The target is a type II toxin-antitoxin system RelE/ParE family toxin from Bacillota.

Target sequence: MNVYTYKTAGGKDLIIEFIQSLDKPEKAEGMLILKILKDGSSVELAKLKAERFDGAIWEIKFKNHNRIFFVFENENDIYLLHACKKQKNKTELKDKRLVFQRCKEMLKKR

Starting binder sequence: SEEEEEEEEDDEGLSEDEKKNRKKNRKIYKEVDRELRKYPGYLNFKLMAKFSRLMIKLPEGDDAKELKKEFKKIVKELKKAAKEKEKEEQ

Computed backbone of the complex, before any changes:
């Protein structure tokens, strides 16, 4: 699939930067997820812990409470909107608002 | 804390028929979401993409009948995938 990551106006890749900030085992799994999204087979994609988050938005969960939020534009194009580490599986109004805002922004640019 | 008032602002400029259609679409979304949660391990990216595309169309006020038909197709494929996986494990 074509994988697009959210970037700031200055071109900073917020998804890559989050993954690169993680400890070695978490970073490795985060980078593997990106590779599987880009080049993975149906079997490899099916192994990702992907769940519906809200509306059109999905999340992939990985080692040590990390998640990557994403949206499909179509079968071949996905946008990675936000990545974060979740505390206590609780209130994420800040993250939720950010994810929806970036979703609107990325789909409108299209 | 009141979700309904947020939706009213997004609906500004819509006819009464458009507002009614959007309300029906949100109800269909909730129904499909409930079905998807029954099969958490049987979703594939192709079905996820179809669902996401339909959810992006909801704010446009497309025909609720057509959207419901497309969501039912997704649920049917999901149930088929679940049955195939159960046979594999048994």
């Amino acid at each position: 699939m074509n994988v697009y990551t959210y970037k700031t106006a200055g071109g900073k890749d917020l998804i890559i930067e989050f993954i690169q900030s993680l400890d070695k085992p978490e970073k490795a799994e985060g980078m593997l997820i990106l590779k599987i999204l880009k080049d993975g087979s149906s079997v490899e994609l099916a192994k990702l812990k992907a769940e519906r988050f809200d509306g059109a938005i999905w999340e992939i969960k990985f080692k040590n409470h990390n998640r990557i939020f994403f949206v499909f534009e179509n079968e071949n194009d996905i946008y990675l909107l936000h990545a974060c580490k979740k505390q206590k599986n609780k209130t994420e109004l800040k993250d939720k608002r950010l994810v929806f805002q970036r979703c609107k922004e990325m789909l409108k640019k299209r | 804390s009141e979700e309904e008032e947020e939706e009213e602002e997004d609906d500004e400029g819509l006819s009464e028929d458009e507002k009614k259609n959007r309300k029906k679409n949100r109800k269909i979304y909730k129904e499909v979401d409930r079905e998807l949660r029954k099969y958490p391990g049987y979703l594939n990216f192709k079905l996820m993409a179809k669902f996401s595309r339909l959810m992006i169309k909801l704010p446009e006020g497309d025909d609720a009948k057509e959207l419901k038909k497309e969501f039912k197709k997704i649920v049917k494929e999901l149930k088929k995938a679940a049955k195939e996986k159960e046979k594999e494990e048994q």

All structures and binding effects here are model predictions, not experimental measurements.

R53L/E86R binding outlook: likely neutral. Binder R53, on helix 3, has no steady contact with the target, while the shorter, uncharged leucine rests against target N74. Position 86, on helix 4, makes no lasting contact with either charge. The starting design remains the reference, the best design so far against which each variant is compared.

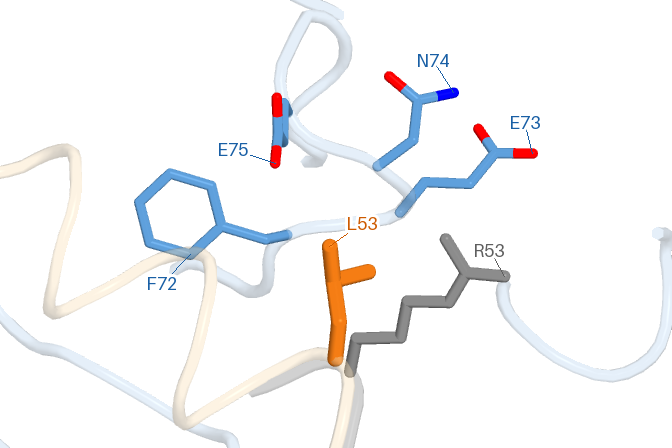
R53L near target F72, E73, N74 and E75, with the old side chain in gray, the new one in orange and target residues in blue. The close-ups each come from a single predicted structure, whose polar contacts are dashed; only those that persist from model to model count as bonds in the text.

K30R, compared with the reference, is predicted to preserve affinity for the target. This helix 2 substitution keeps the positive charge, and neither side chain engages the target. It is not carried forward.

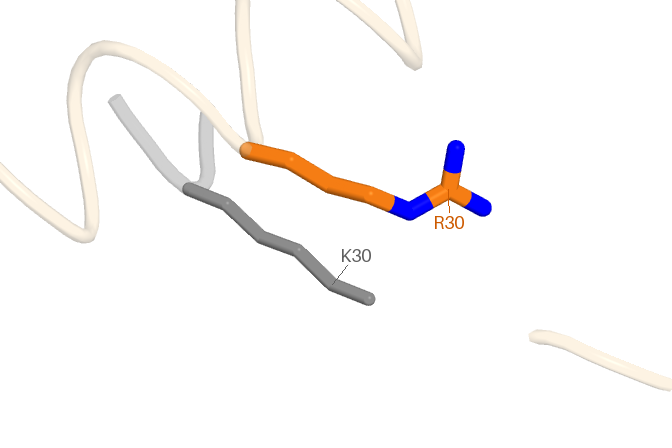
K30R, with no target residue close enough to draw.

For the L58M/A81V variant, the modelled interface binds about the same. Binder positions 58 (helix 3) and 81 (helix 4) stay nonpolar and off the interface, so the reference is unchanged.

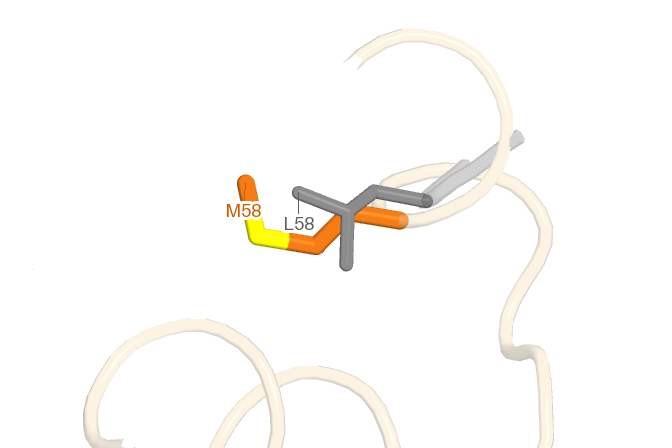
L58M, with no target residue within drawing range.

K46S/M55I binding outlook: likely neutral. On helix 3, lysine and serine at 46 both only graze target E75, and the branched I55 covers target G55 and A56 just as methionine does. Binder S52 loses its hydrogen bond to the backbone of target A56, with no evident net cost. Neither substitution is kept here.

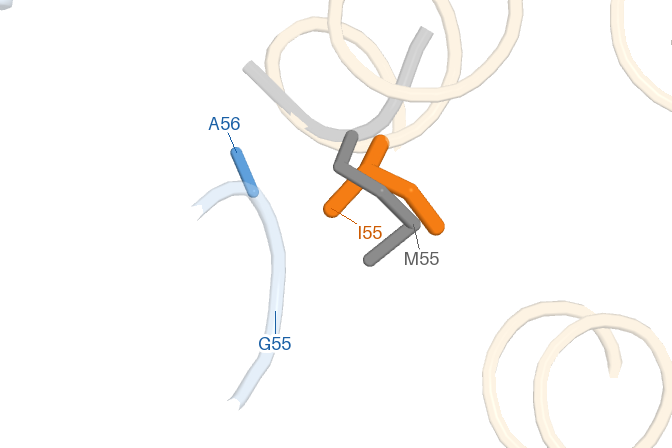
M55I beside target G55 and A56.

Y29R/M55I is predicted to enhance affinity relative to the reference. Binder Y29, on helix 2, lies against target R52 and hydrogen bonds to it, whereas arginine puts a like charge nearby. I55 again covers target G55 and A56. Elsewhere, binder F51 loses touch with target R52 and W58, and binder S52 loses its bond to the target A56 backbone. These changes look unfavorable and do not explain the gain. The earlier neutral result with M55I hints at Y29R, but neither is tested alone. This variant becomes the reference.

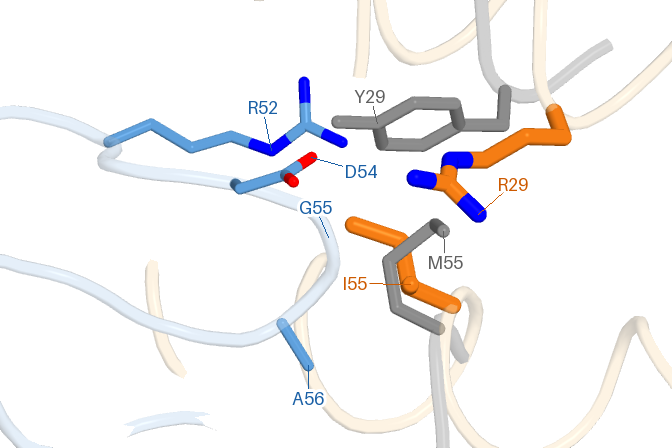
M55I and Y29R with target R52, D54, G55 and A56.

For the F45W variant, the interface is predicted to bind worse. Binder F45, on helix 3, occupies a hydrophobic pocket formed by target M1, L37, L45, L48, A50, F70 and F72. Tryptophan keeps those partners, reaches target I60 and hydrogen bonds to the backbone of target L45. Despite the added contacts, the larger ring may strain a pocket that already suits phenylalanine. F45 stays.

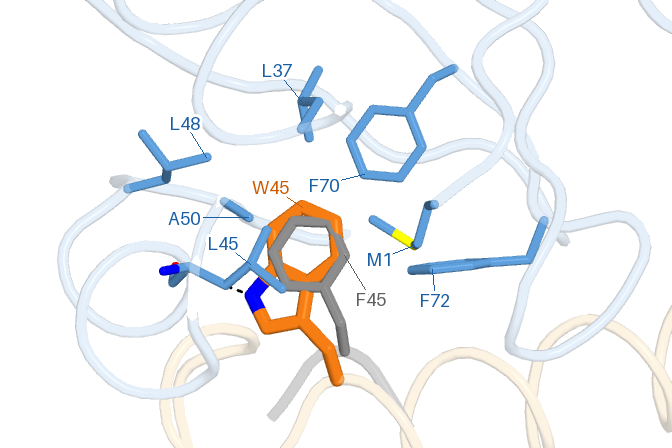
F45W among target M1, L37, L45, L48, A50, F70 and F72.

M48A binding outlook: likely strongly negative. Binder M48, a helical turn from F45, lays its flexible, nonpolar chain against target A50, W58, F70 and F72. With alanine, the complex can no longer be modelled reliably. A lone methyl group presumably leaves this aromatic surface unfilled, and M48 is retained.

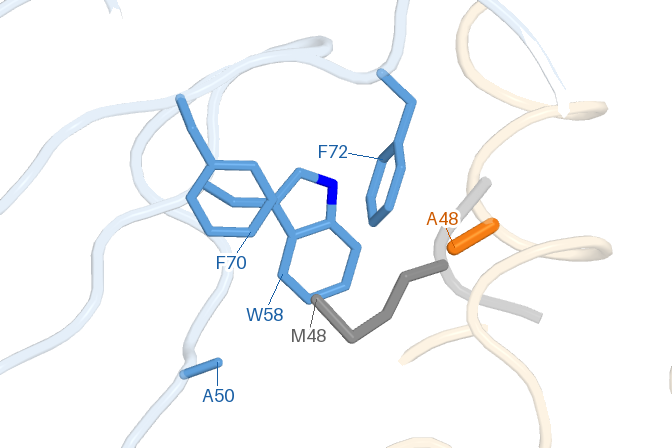
M48A with target A50, W58, F70 and F72.

L36W, compared with the reference, is predicted to reduce affinity. Binder L36, on helix 2, leans on target R52. Tryptophan contacts target W58 instead, while binder F51 regains contact with R52. The bulky ring may disturb the fit in this corner, so leucine stays.

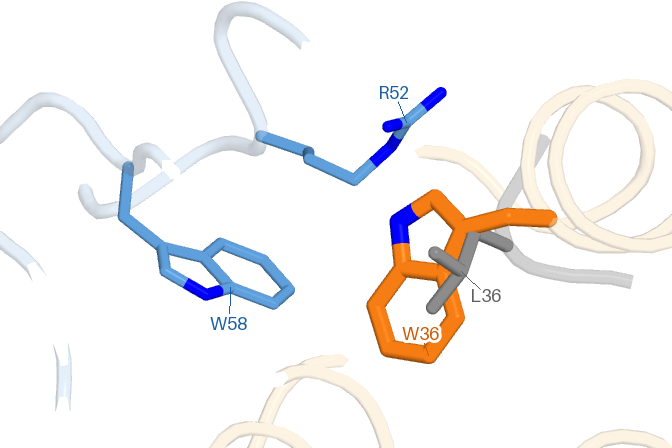
L36W next to target R52 and W58.

For the L43M/I56P variant, predicted binding is far worse. Binder L43, in the loop before helix 3, sits against target W58, and binder I56, within that helix, touches target A56 and L107. The variant has no dependable bound arrangement. Proline is the natural suspect, since it lacks the backbone NH that a helix uses for hydrogen bonding, but L43M could contribute too. Both are discarded.

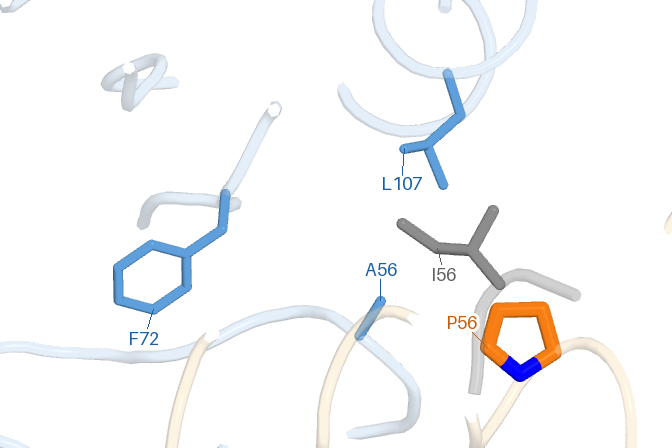
I56P with target A56, F72 and L107.

S52T binding outlook: likely strongly negative. Binder S52, on helix 3, hydrogen bonds to target W58 and nestles against F72. Threonine keeps both interactions and also touches target A56, which binder I55 stops contacting. Binder K85 gains a hydrogen bond to the backbone of target A46. The contacts alone do not account for so large a drop, though the extra methyl may crowd a tight site. Serine stays.

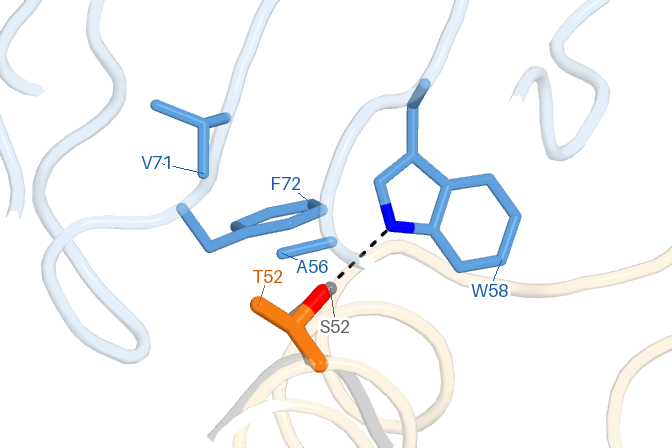
S52T with target A56, W58, V71 and F72.

P59D is predicted to enhance affinity over the reference. Neither residue at this helix 3 position contacts the target steadily, but other binder residues shift. K46 settles against target E75, R53 hydrogen bonds to the backbone of target E73, and S52 trades its bond with target W58 for one to the A56 backbone. Removing proline plausibly lets the helix seat itself better. The variant becomes the reference.

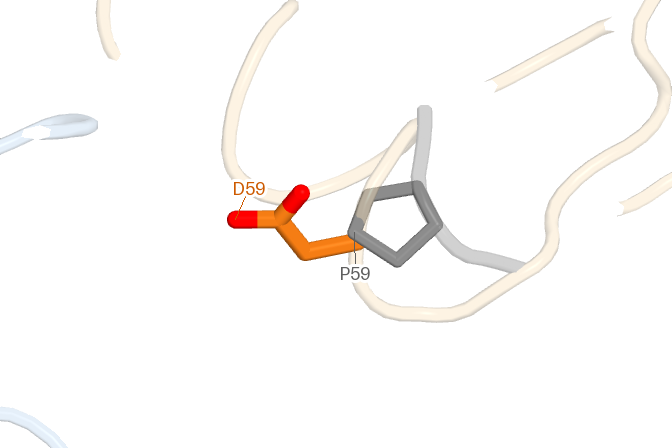
P59D, with no target residue near enough to show.

For the S52Y variant, the interface is expected to bind far worse. Serine fits against target F72 while bonding to the target A56 backbone, but tyrosine yields no credible model of the complex. Both larger replacements carry a hydroxyl, which suggests that small size is what this site demands. S52 is kept.

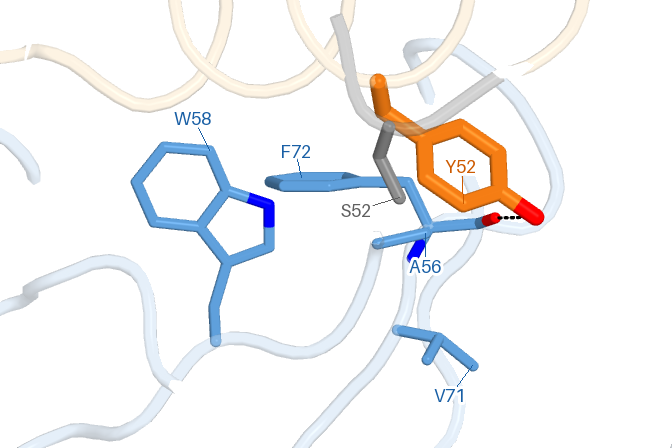
S52Y with target A56, W58, V71 and F72.

M48W/A49E binding outlook: likely strongly negative. In the reference, binder M48 fills the space by target A50, W58, F70 and F72, and binder A49 sits against target F72 and E75. The variant's placement on the target is too uncertain to interpret. Tryptophan may be too bulky, and glutamate may be repelled by E75, but the two effects cannot be separated. Neither substitution is kept.

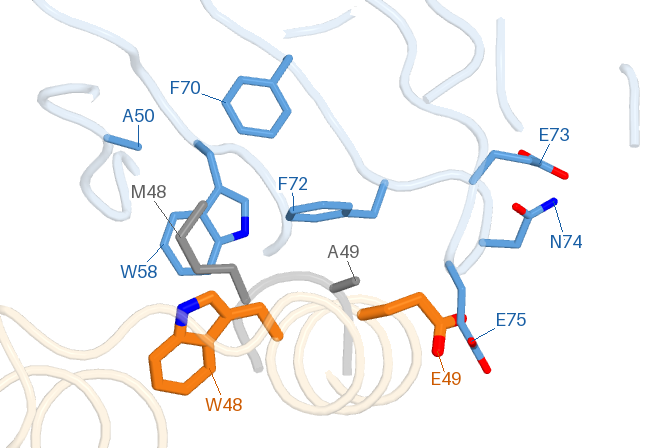
M48W and A49E with target A50, W58, F70, F72, E73, N74 and E75.

R53L, compared with the reference, is predicted to enhance affinity. Binder R53 here touches target E73 and N74 and hydrogen bonds to the E73 backbone, while leucine keeps only the N74 contact. Binder K50 takes over from K46 against target E75, and binder E60 forms a salt bridge with target R110, which may outweigh the lost bond. The same substitution looks neutral alongside E86R in the starting design, so its value may depend on its surroundings. This variant becomes the reference.

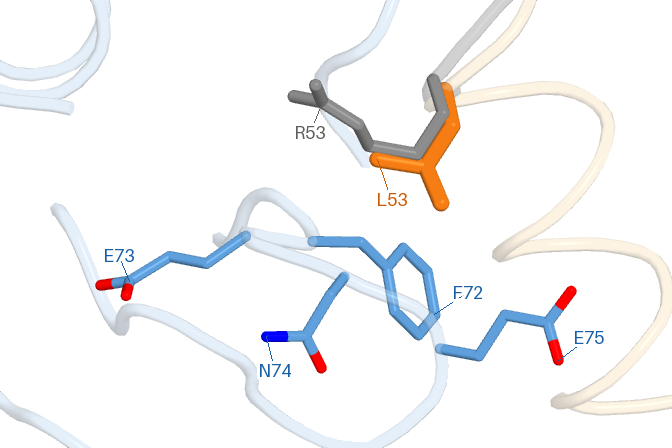
R53L with target F72, E73, N74 and E75.

For the K50H/L53Y/E60W variant, modelled binding is far worse. All three positions are on helix 3. Histidine keeps lysine's contact with target E75 and adds a hydrogen bond, but tyrosine gives up leucine's hold on target N74 and only brushes E73. Tryptophan lies against target R110 without glutamate's salt bridge. The lost charge pairing and packing could both matter, though no single substitution can be blamed. The reference stands.

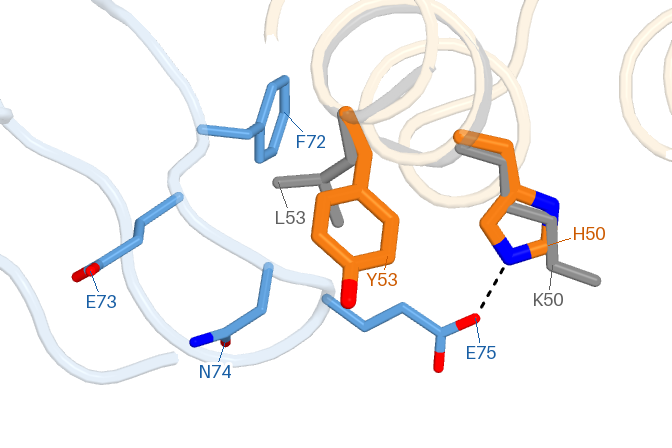
L53Y and K50H with target F72, E73, N74 and E75.

R34K/V75L/K83A binding outlook: likely neutral. Binder position 34 on helix 2 and positions 75 and 83 on helix 4 have no steady target contact before or after, which fits the unchanged prediction. None of these is carried forward.

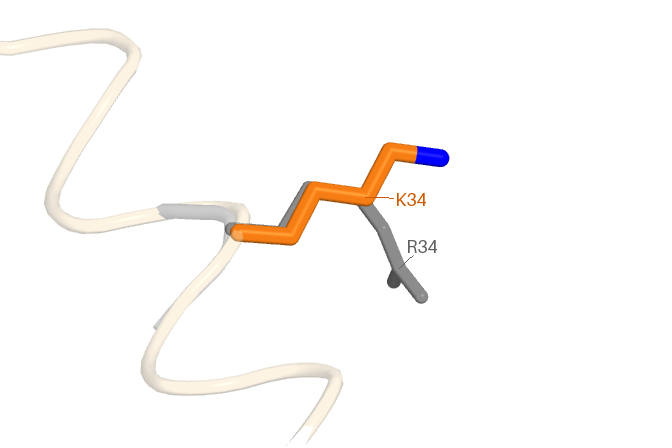
R34K, with no target residue within drawing range.

K30R/E31K/P40A, compared with the reference, is predicted to enhance affinity. Binder positions 30 and 31 on helix 2, and 40 in the following loop, make no persistent target contact in either form, so contacts offer no explanation. K30R alone is neutral in the starting design. The charge reversal at 31 or the freer backbone at 40 might help indirectly, but neither is isolated. The variant becomes the reference.

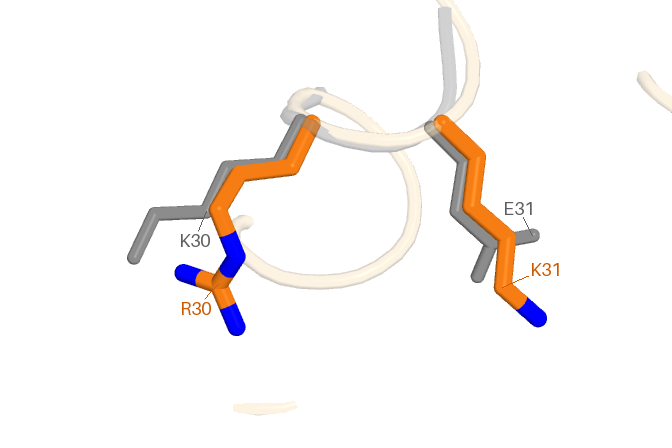
K30R and E31K, with no target residue close enough to draw.

The best design overall is therefore Y29R/K30R/E31K/P40A/R53L/M55I/P59D. It has a confidently modelled interface and is predicted to bind far better than the starting design.

Final binder sequence: SEEEEEEEEDDEGLSEDEKKNRKKNRKIRRKVDRELRKYAGYLNFKLMAKFSLLIIKLDEGDDAKELKKEFKKIVKELKKAAKEKEKEEQ

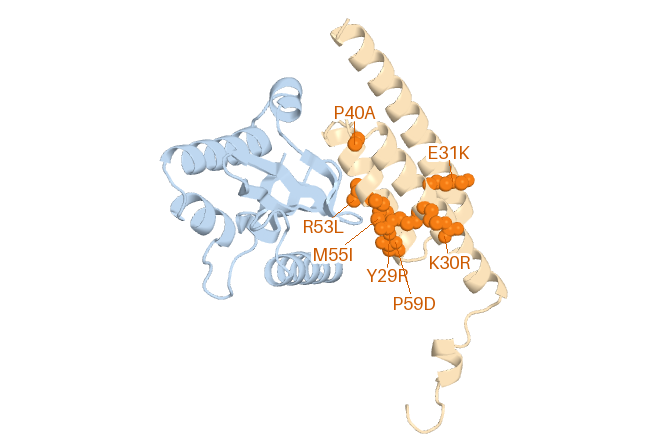
The final complex, with the target in pale blue, the binder in pale orange and side chains that differ from the start as orange spheres.

The predictions favor a binder whose helix 3 fits closely over the target's hydrophobic surface around W58, F70 and F72. That means phenylalanine at binder position 45, a long, flexible nonpolar chain such as methionine at 48, and a small serine at 52, where it can hydrogen bond to target W58 or the A56 backbone. Binder A49 and the nonpolar L36, L43, I55 and I56 surround this core, although most are tested only in combination.

Toward the rim, the predictions favor leucine at 53 against target N74, in a design where binder K50 meets target E75 and binder E60 pairs with target R110. On helix 2, binder D33 keeps its salt bridge to target R52, and the nearby like charges of binder R29 and R37 appear tolerated.

The predictions argue against tryptophan at 36 or 45, trimming 48 to alanine, enlarging 52, and probably proline within helix 3. Extra contacts do not ensure better predicted binding, while positions that never touch the target, such as 59, can still improve it.